How does a nanobody grip a small helical protein whose surface mixes oily and aromatic side chains with polar and charged ones? It has to cover the nonpolar patches while offering partners to the polar groups it takes out of water. Here the target is a bacterial helix-turn-helix transcriptional regulator, and the binder is a 126-residue nanobody (VHH).

Target sequence: MTKESGVKFLTIAELARRWRVSKSWVDKAKALHPETLPKYIKIGRLIRFPLDEVIKHEQQSLNWVEGE

Starting binder: EVQLLESGGGLVQAGDSLRLSCAASGRTFLLHNTGWFRQAPGKEREFVAAINVIVGVTYYADSVKGRFTISRDNAKNTVYLQMNSLKPEDTAIYYCAARNDTSRGSIRRPEGYEYWGQGTQVTVSS

Here is the predicted structure of the unmutated complex.
Amino acid sequence: MTKESGVKFLTIAELARRWRVSKSWVDKAKALHPETLPKYIKIGRLIRFPLDEVIKHEQQSLNWVEGE
Amino acid sequence: EVQLLESGGGLVQAGDSLRLSCAASGRTFLLHNTGWFRQAPGKEREFVAAINVIVGVTYYADSVKGRFTISRDNAKNTVYLQMNSLKPEDTAIYYCAARNDTSRGSIRRPEGYEYWGQGTQVTVSS
């Protein structure tokens, strides 16, 4: 847990590492089909993915596995 | 806009191992789940294994648990099926299939998959 903020963020590089994909994979997804990525915020030129949005996205990618 | 190509099939003896590959090309960032299905002559296509390539969670049919391992190499856009302790009943055409995170339906059913390869033959003799 980040001190005082209570929020942790991932960079593009950290998200790529977490998903074991290239940074280019994430960059292409962001440019062409941003709906395939977790929600993110833009602070100037910086892209940041809130960890809770990343986890929500990952859980959603698994929900339809159960036959819904 | 996505193509899947299976490789690694062949003729082997019972007890042998084979490794199948499913190489994806095109807009691979659309693919979040990849699975293997198989179809023996005169039978319906049946689920073998699947992996969520984003988080790495795996799923197996009961008939292959402990013998088959599905894995991913996202840098190569490739999913592997390591098949150990092969039996004659494993003889089938093996199909790679893939879907995005917006697809509906069970990961275990063919109807839930949007993209399919052409298949690779695996024959296990006794």

All structures and outcomes here come from computed predictions, not from measurements. Numbering runs sequentially along each chain, with no antibody scheme, and residues are the binder's unless marked as the target's. Each mutant is built on and compared with the working design, the best so far.

## Mutant 1

True or false: F29W+I107F boosts predicted affinity.

Result: False; it stays level. Neither the starting binder nor this mutant, with larger side chains in CDR1 and CDR3, can be placed reliably on the target, so contacts explain nothing here. The start remains the working design.

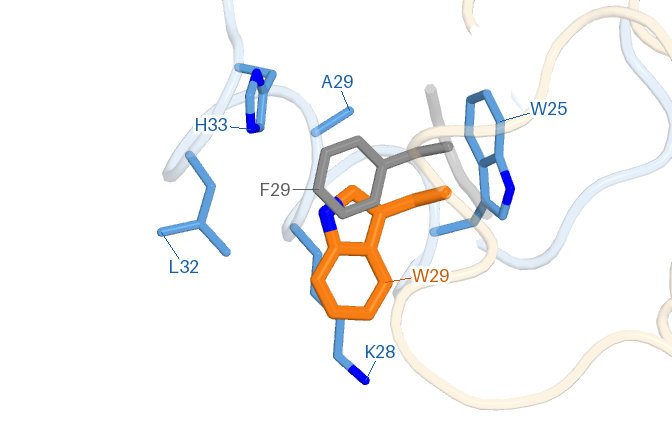
F29W near target W25, K28, A29, L32 and H33, with the old side chain gray, the new one orange and target residues blue. In every panel, a dashed line is a polar contact in that particular model; the discussion ignores those that don't recur across predictions.

## Mutant 2

Is I54L+D101W tolerated without loss of predicted affinity?

Result: Yes, and it even improves. The binder now settles into a credible position, with L54 in CDR2 against target W19 and W101 in CDR3 against target E35 and T36. Trading aspartate for tryptophan plausibly adds packing surface and avoids repulsion from target E35, though neither swap is tested alone. Both enter the working design.

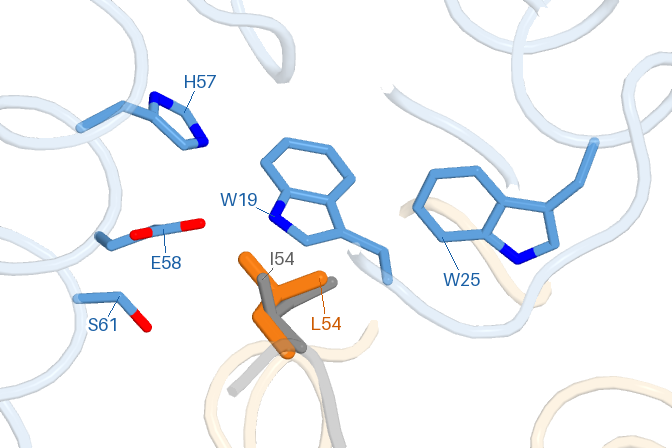
I54L among target W19, W25, H57, E58 and S61.

## Mutant 3

Is L30I+N33D predicted to bind more tightly than the working design?

Result: No; modelled binding is far weaker. In CDR1, L30 rests on target H33, while N33 has no steady partner. The mutant has no dependable placement, leaving the culprit unclear. Both swaps are dropped.

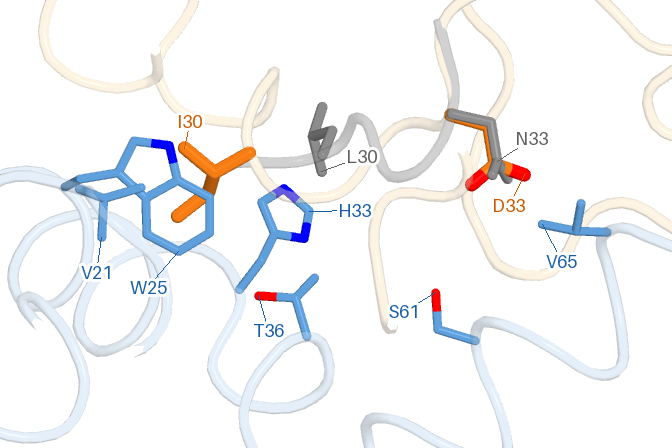
L30I+N33D laid onto the earlier design's pose, near target W25, H33, T36 and S61.

## Mutant 4

Does F29Q+R99E make a better or a worse predicted binder?

Result: Neither; it stays comparable. F29 lies across target W25, K28, A29, L32 and H33. Q29 keeps only target W25 and A29, but hydrogen-bonds to the former's backbone. In CDR3, R99 grazes target W64, whereas E99 hydrogen-bonds to target N63.

Elsewhere, R27 settles against target H33, and H32 and W101 bond to the backbones of target S61 and E35, respectively. These gains may offset the lost aromatic packing. Neither swap is kept.

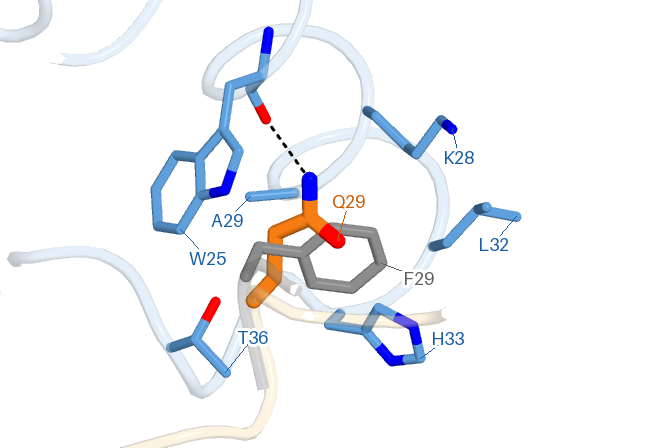
F29Q beside target W25, K28, A29, L32 and H33.

## Mutant 5

Does R99N+T102Y raise, lower or preserve predicted binding?

Result: It preserves it. N99 sits against target W64, which R99 only brushes, and position 102 finds no lasting partner as threonine or tyrosine. The added ring seems to go unused. The working design stands.

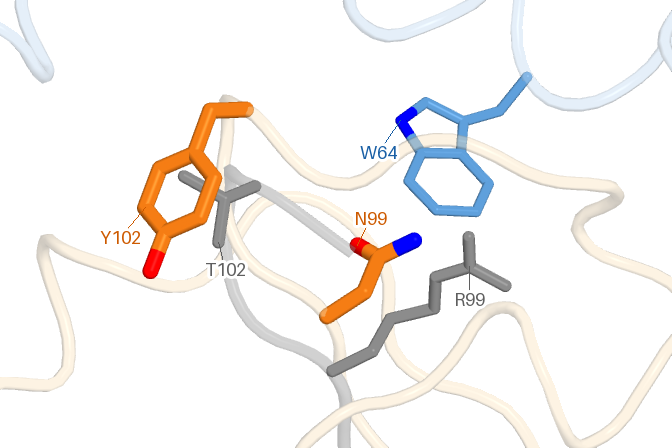
R99N+T102Y with target W64.

## Mutant 6

True or false: V55I+I107V increases modelled affinity.

Result: False; it holds level. I55 meets target E58 and L62 just as V55 does. V107 skims target L62, where I107 has no steady contact. These conservative swaps appear to change little, and neither is kept.

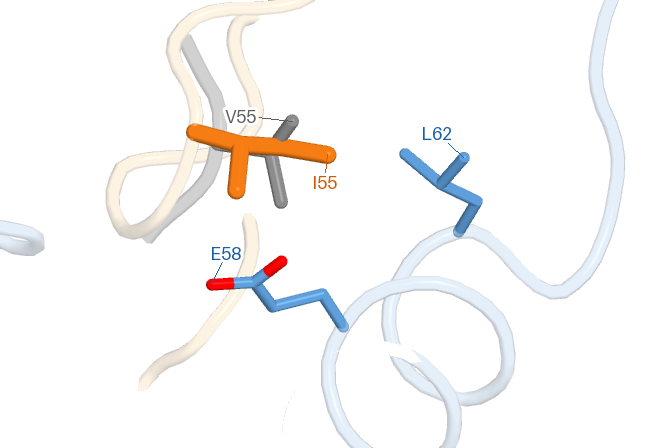
V55I beside target E58 and L62.

## Mutant 7

Can the binder take F29M+V55W without losing predicted affinity?

Result: No, the loss is large. The swaps replace the ring lying along target W25, K28, A29, L32 and H33 and the valine against target E58 and L62, and no reliable pose remains. Since Q29 is tolerated in mutant 4, crowding by W55 is a reasonable but unproven suspect. Both are discarded.

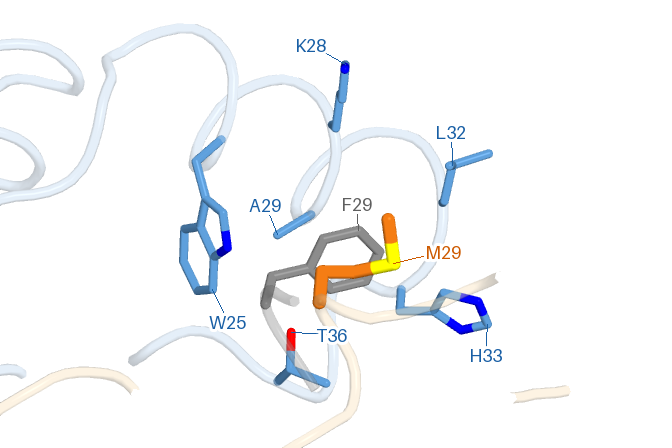
F29M near target W25, K28, A29, L32 and H33.

## Mutant 8

Is tighter binding expected from L30Y+V57T?

Result: No; predicted binding is weaker. L30 touches target H33, and V57 in CDR2 touches target L62, but the mutant's placement is uncertain. Each swap brings a hydroxyl to a nonpolar side chain's position, which may be costly to bury. Neither is kept.

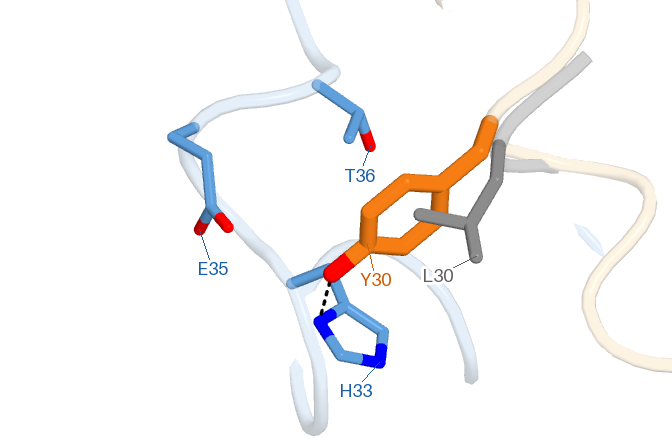
L30Y near target H33, E35 and T36.

## Mutant 9

Would you expect a better or a worse binder from L30F+N52R?

Result: A far worse one, by prediction. L30 leans on target H33, while N52 in CDR2 hydrogen-bonds to target S61 and lies against target L62. The mutant finds no convincing fit. A long, charged arginine may not reproduce asparagine's short bond, though F30 could also be responsible. Both are dropped.

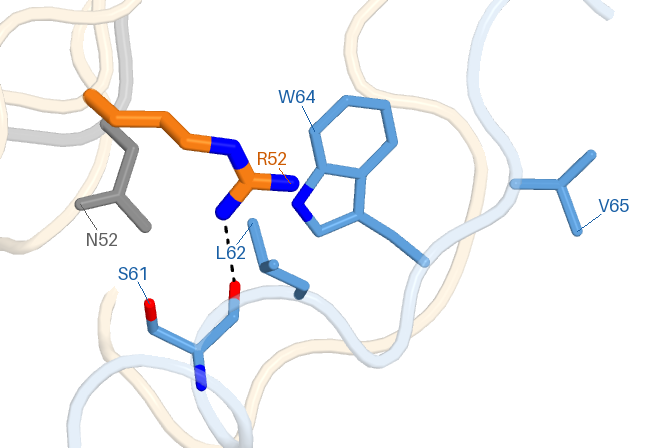
N52R near target S61, L62, W64 and V65.

## Mutant 10

Does H32A+N52R raise, lower or preserve computed binding?

Result: It lowers it. H32 and N52 both engage target S61, and replacing them leaves the pose unresolved. R52 again accompanies a loss, which suggests a poor fit, but it is never tested alone. The working design is unchanged.

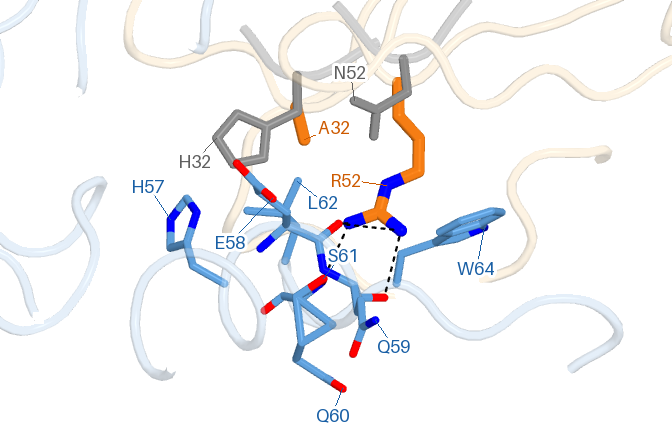
H32A+N52R near target H57, Q60, S61, L62 and W64.

## Mutant 11

True or false: L30W+V57W strengthens predicted binding.

Result: False; it falls sharply. Tryptophans replace the compact side chains against target H33 and L62, and the binder no longer docks convincingly. One or both sites probably lack room for so large a ring. Neither swap is kept.

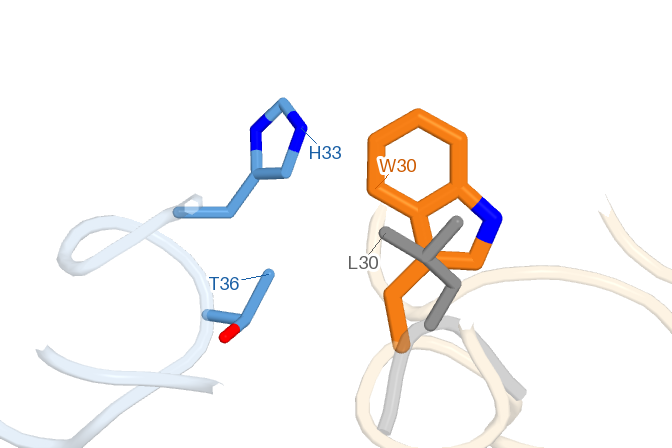
L30W near target H33 and T36.

## Mutant 12

Is H32K+N33D tolerated with no drop in modelled affinity?

Result: Yes, and it even rises. K32 keeps histidine's contact with target S61 and adds a hydrogen bond to target N63. D33 also bonds to target N63, where N33 has no steady partner. That amide can both accept and donate, which may suit a lysine and an aspartate together. Meanwhile, W101 leaves target E35 and gains target H57, Q60 and S61.

Both swaps join the working design. D33 also appears in mutant 3, so suspicion there shifts toward L30I.

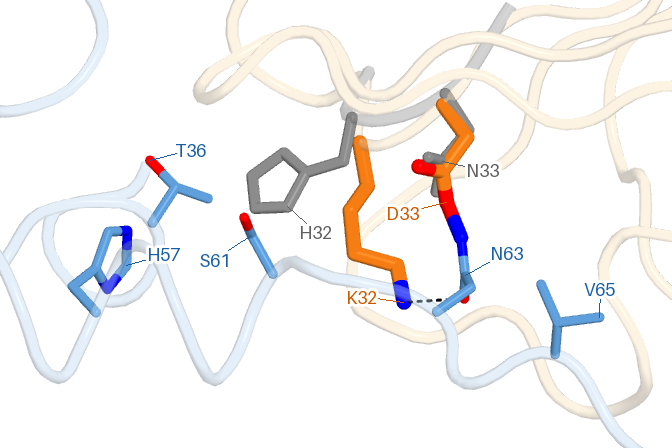
H32K+N33D near target T36, H57, S61, N63 and V65.

## Mutant 13

Is F29Y+V55W computed to bind more tightly than the working design?

Result: No; predicted binding is much weaker. F29 spans the target patch from W25 to H33, and V55 meets target E58 and L62, but the mutant cannot be placed with confidence. It shares W55 with mutant 7, again suggesting excess bulk, although tyrosine's hydroxyl may contribute. Both swaps are discarded.

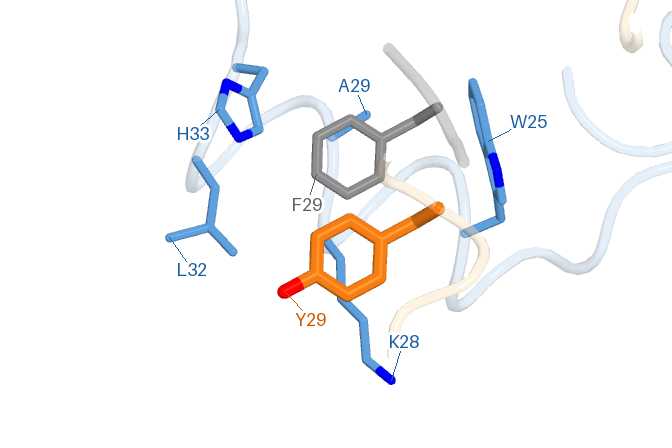
F29Y beside target W25, K28, A29, L32 and H33.

## Mutant 14

Does F29T+D33N give a better or a worse modelled binder?

Result: A far worse one. Of phenylalanine's partners, T29 keeps only target W25 and A29, and N33 gives up the bond to target N63. Hydrogen bonds also vanish between T28 and target W25 and between the backbones of A75 and target R20. Unlike in mutant 4, nothing appears to compensate for the reduced packing. Neither swap is kept.

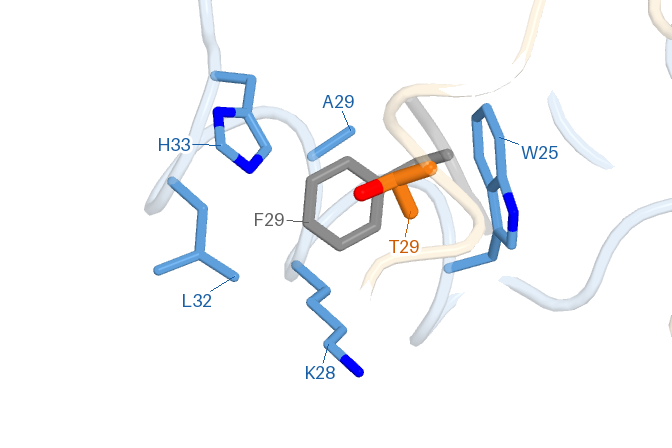
F29T near target W25, K28, A29, L32 and H33.

## Mutant 15

Does L30G+L54G raise, lower or preserve expected binding?

Result: It lowers it greatly. The leucines cover target H33 and W19, and without them no trustworthy pose emerges. Glycine removes packing surface and loosens loops, either of which could explain the loss. The working design stands.

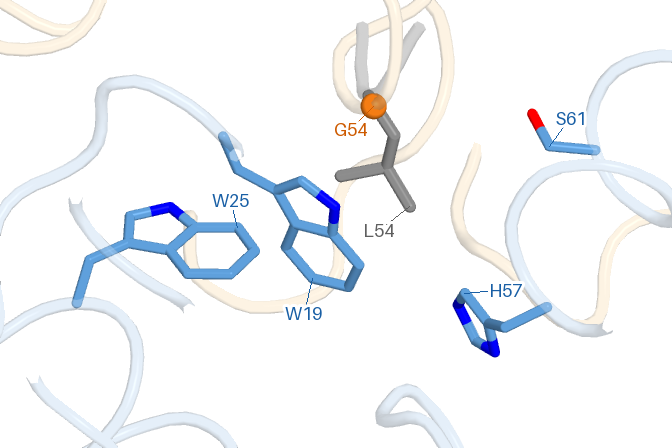
L54G near target W19, W25, H57 and S61.

## Mutant 16

True or false: R27Y+R99K boosts predicted affinity.

Result: True, it goes up. In CDR1, R27 only brushes target L32 and H33, whereas Y27 rests against target L32. R99, by now hydrogen-bonded to target N63, becomes a lysine that grazes target W64, and W101 loses target Q60. An aromatic ring against leucine may outweigh those losses, though the swaps are not separated. Both are kept.

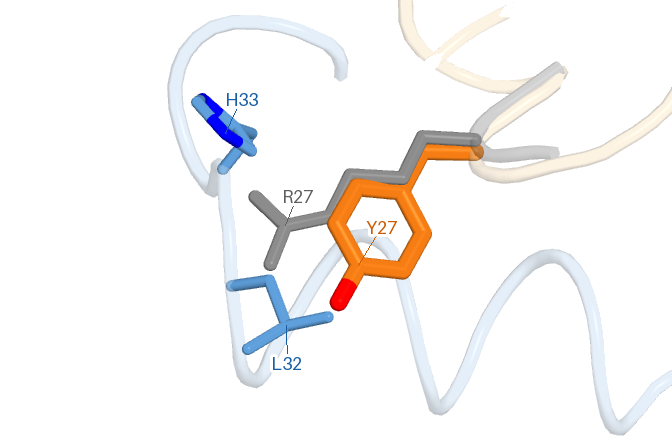
R27Y beside target L32 and H33.

## What this target wants

The best design overall carries R27Y+H32K+N33D+I54L+R99K+D101W. It is predicted to bind far better than the start, with moderate confidence in its interface.

Final binder: EVQLLESGGGLVQAGDSLRLSCAASGYTFLLKDTGWFRQAPGKEREFVAAINVLVGVTYYADSVKGRFTISRDNAKNTVYLQMNSLKPEDTAIYYCAAKNWTSRGSIRRPEGYEYWGQGTQVTVSS

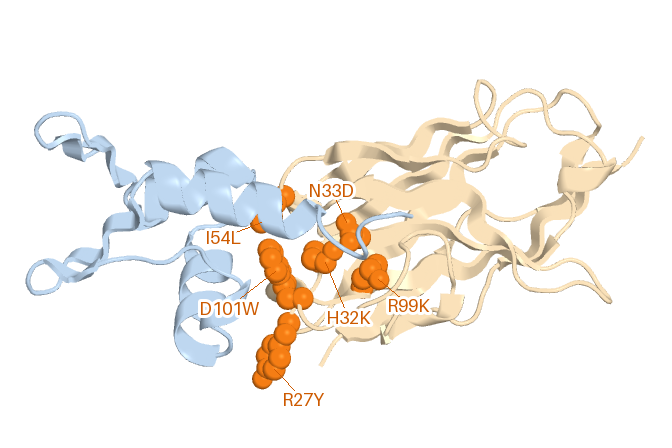
The whole final complex, with the target pale blue, the binder pale orange and side chains that differ from the start as orange spheres.

The predictions favor aromatic and nonpolar side chains against the target's helices: Y27, F29 and L30 along target W25 to H33, L54 on target W19, and W101 on target T36, H57 and S61. Compact V55 and V57 suit target L62, and I107 meets target W64.

Polar side chains complete the modelled interface. K32 and N52 hydrogen-bond to target S61, and T28 to target W25, while framework N74 and A75 bond to the target backbone at W19 and R20. K32 and D33 are favored as a pair, though their bonds to target N63 are absent from the final model.

The predictions argue against replacing L30, placing arginine at 52 or tryptophan at 55, and shrinking F29 without compensating contacts. Each warning rests on paired swaps, but together they favor keeping the snug positions compact and reserving large rings for sites such as 27, 29 and 101.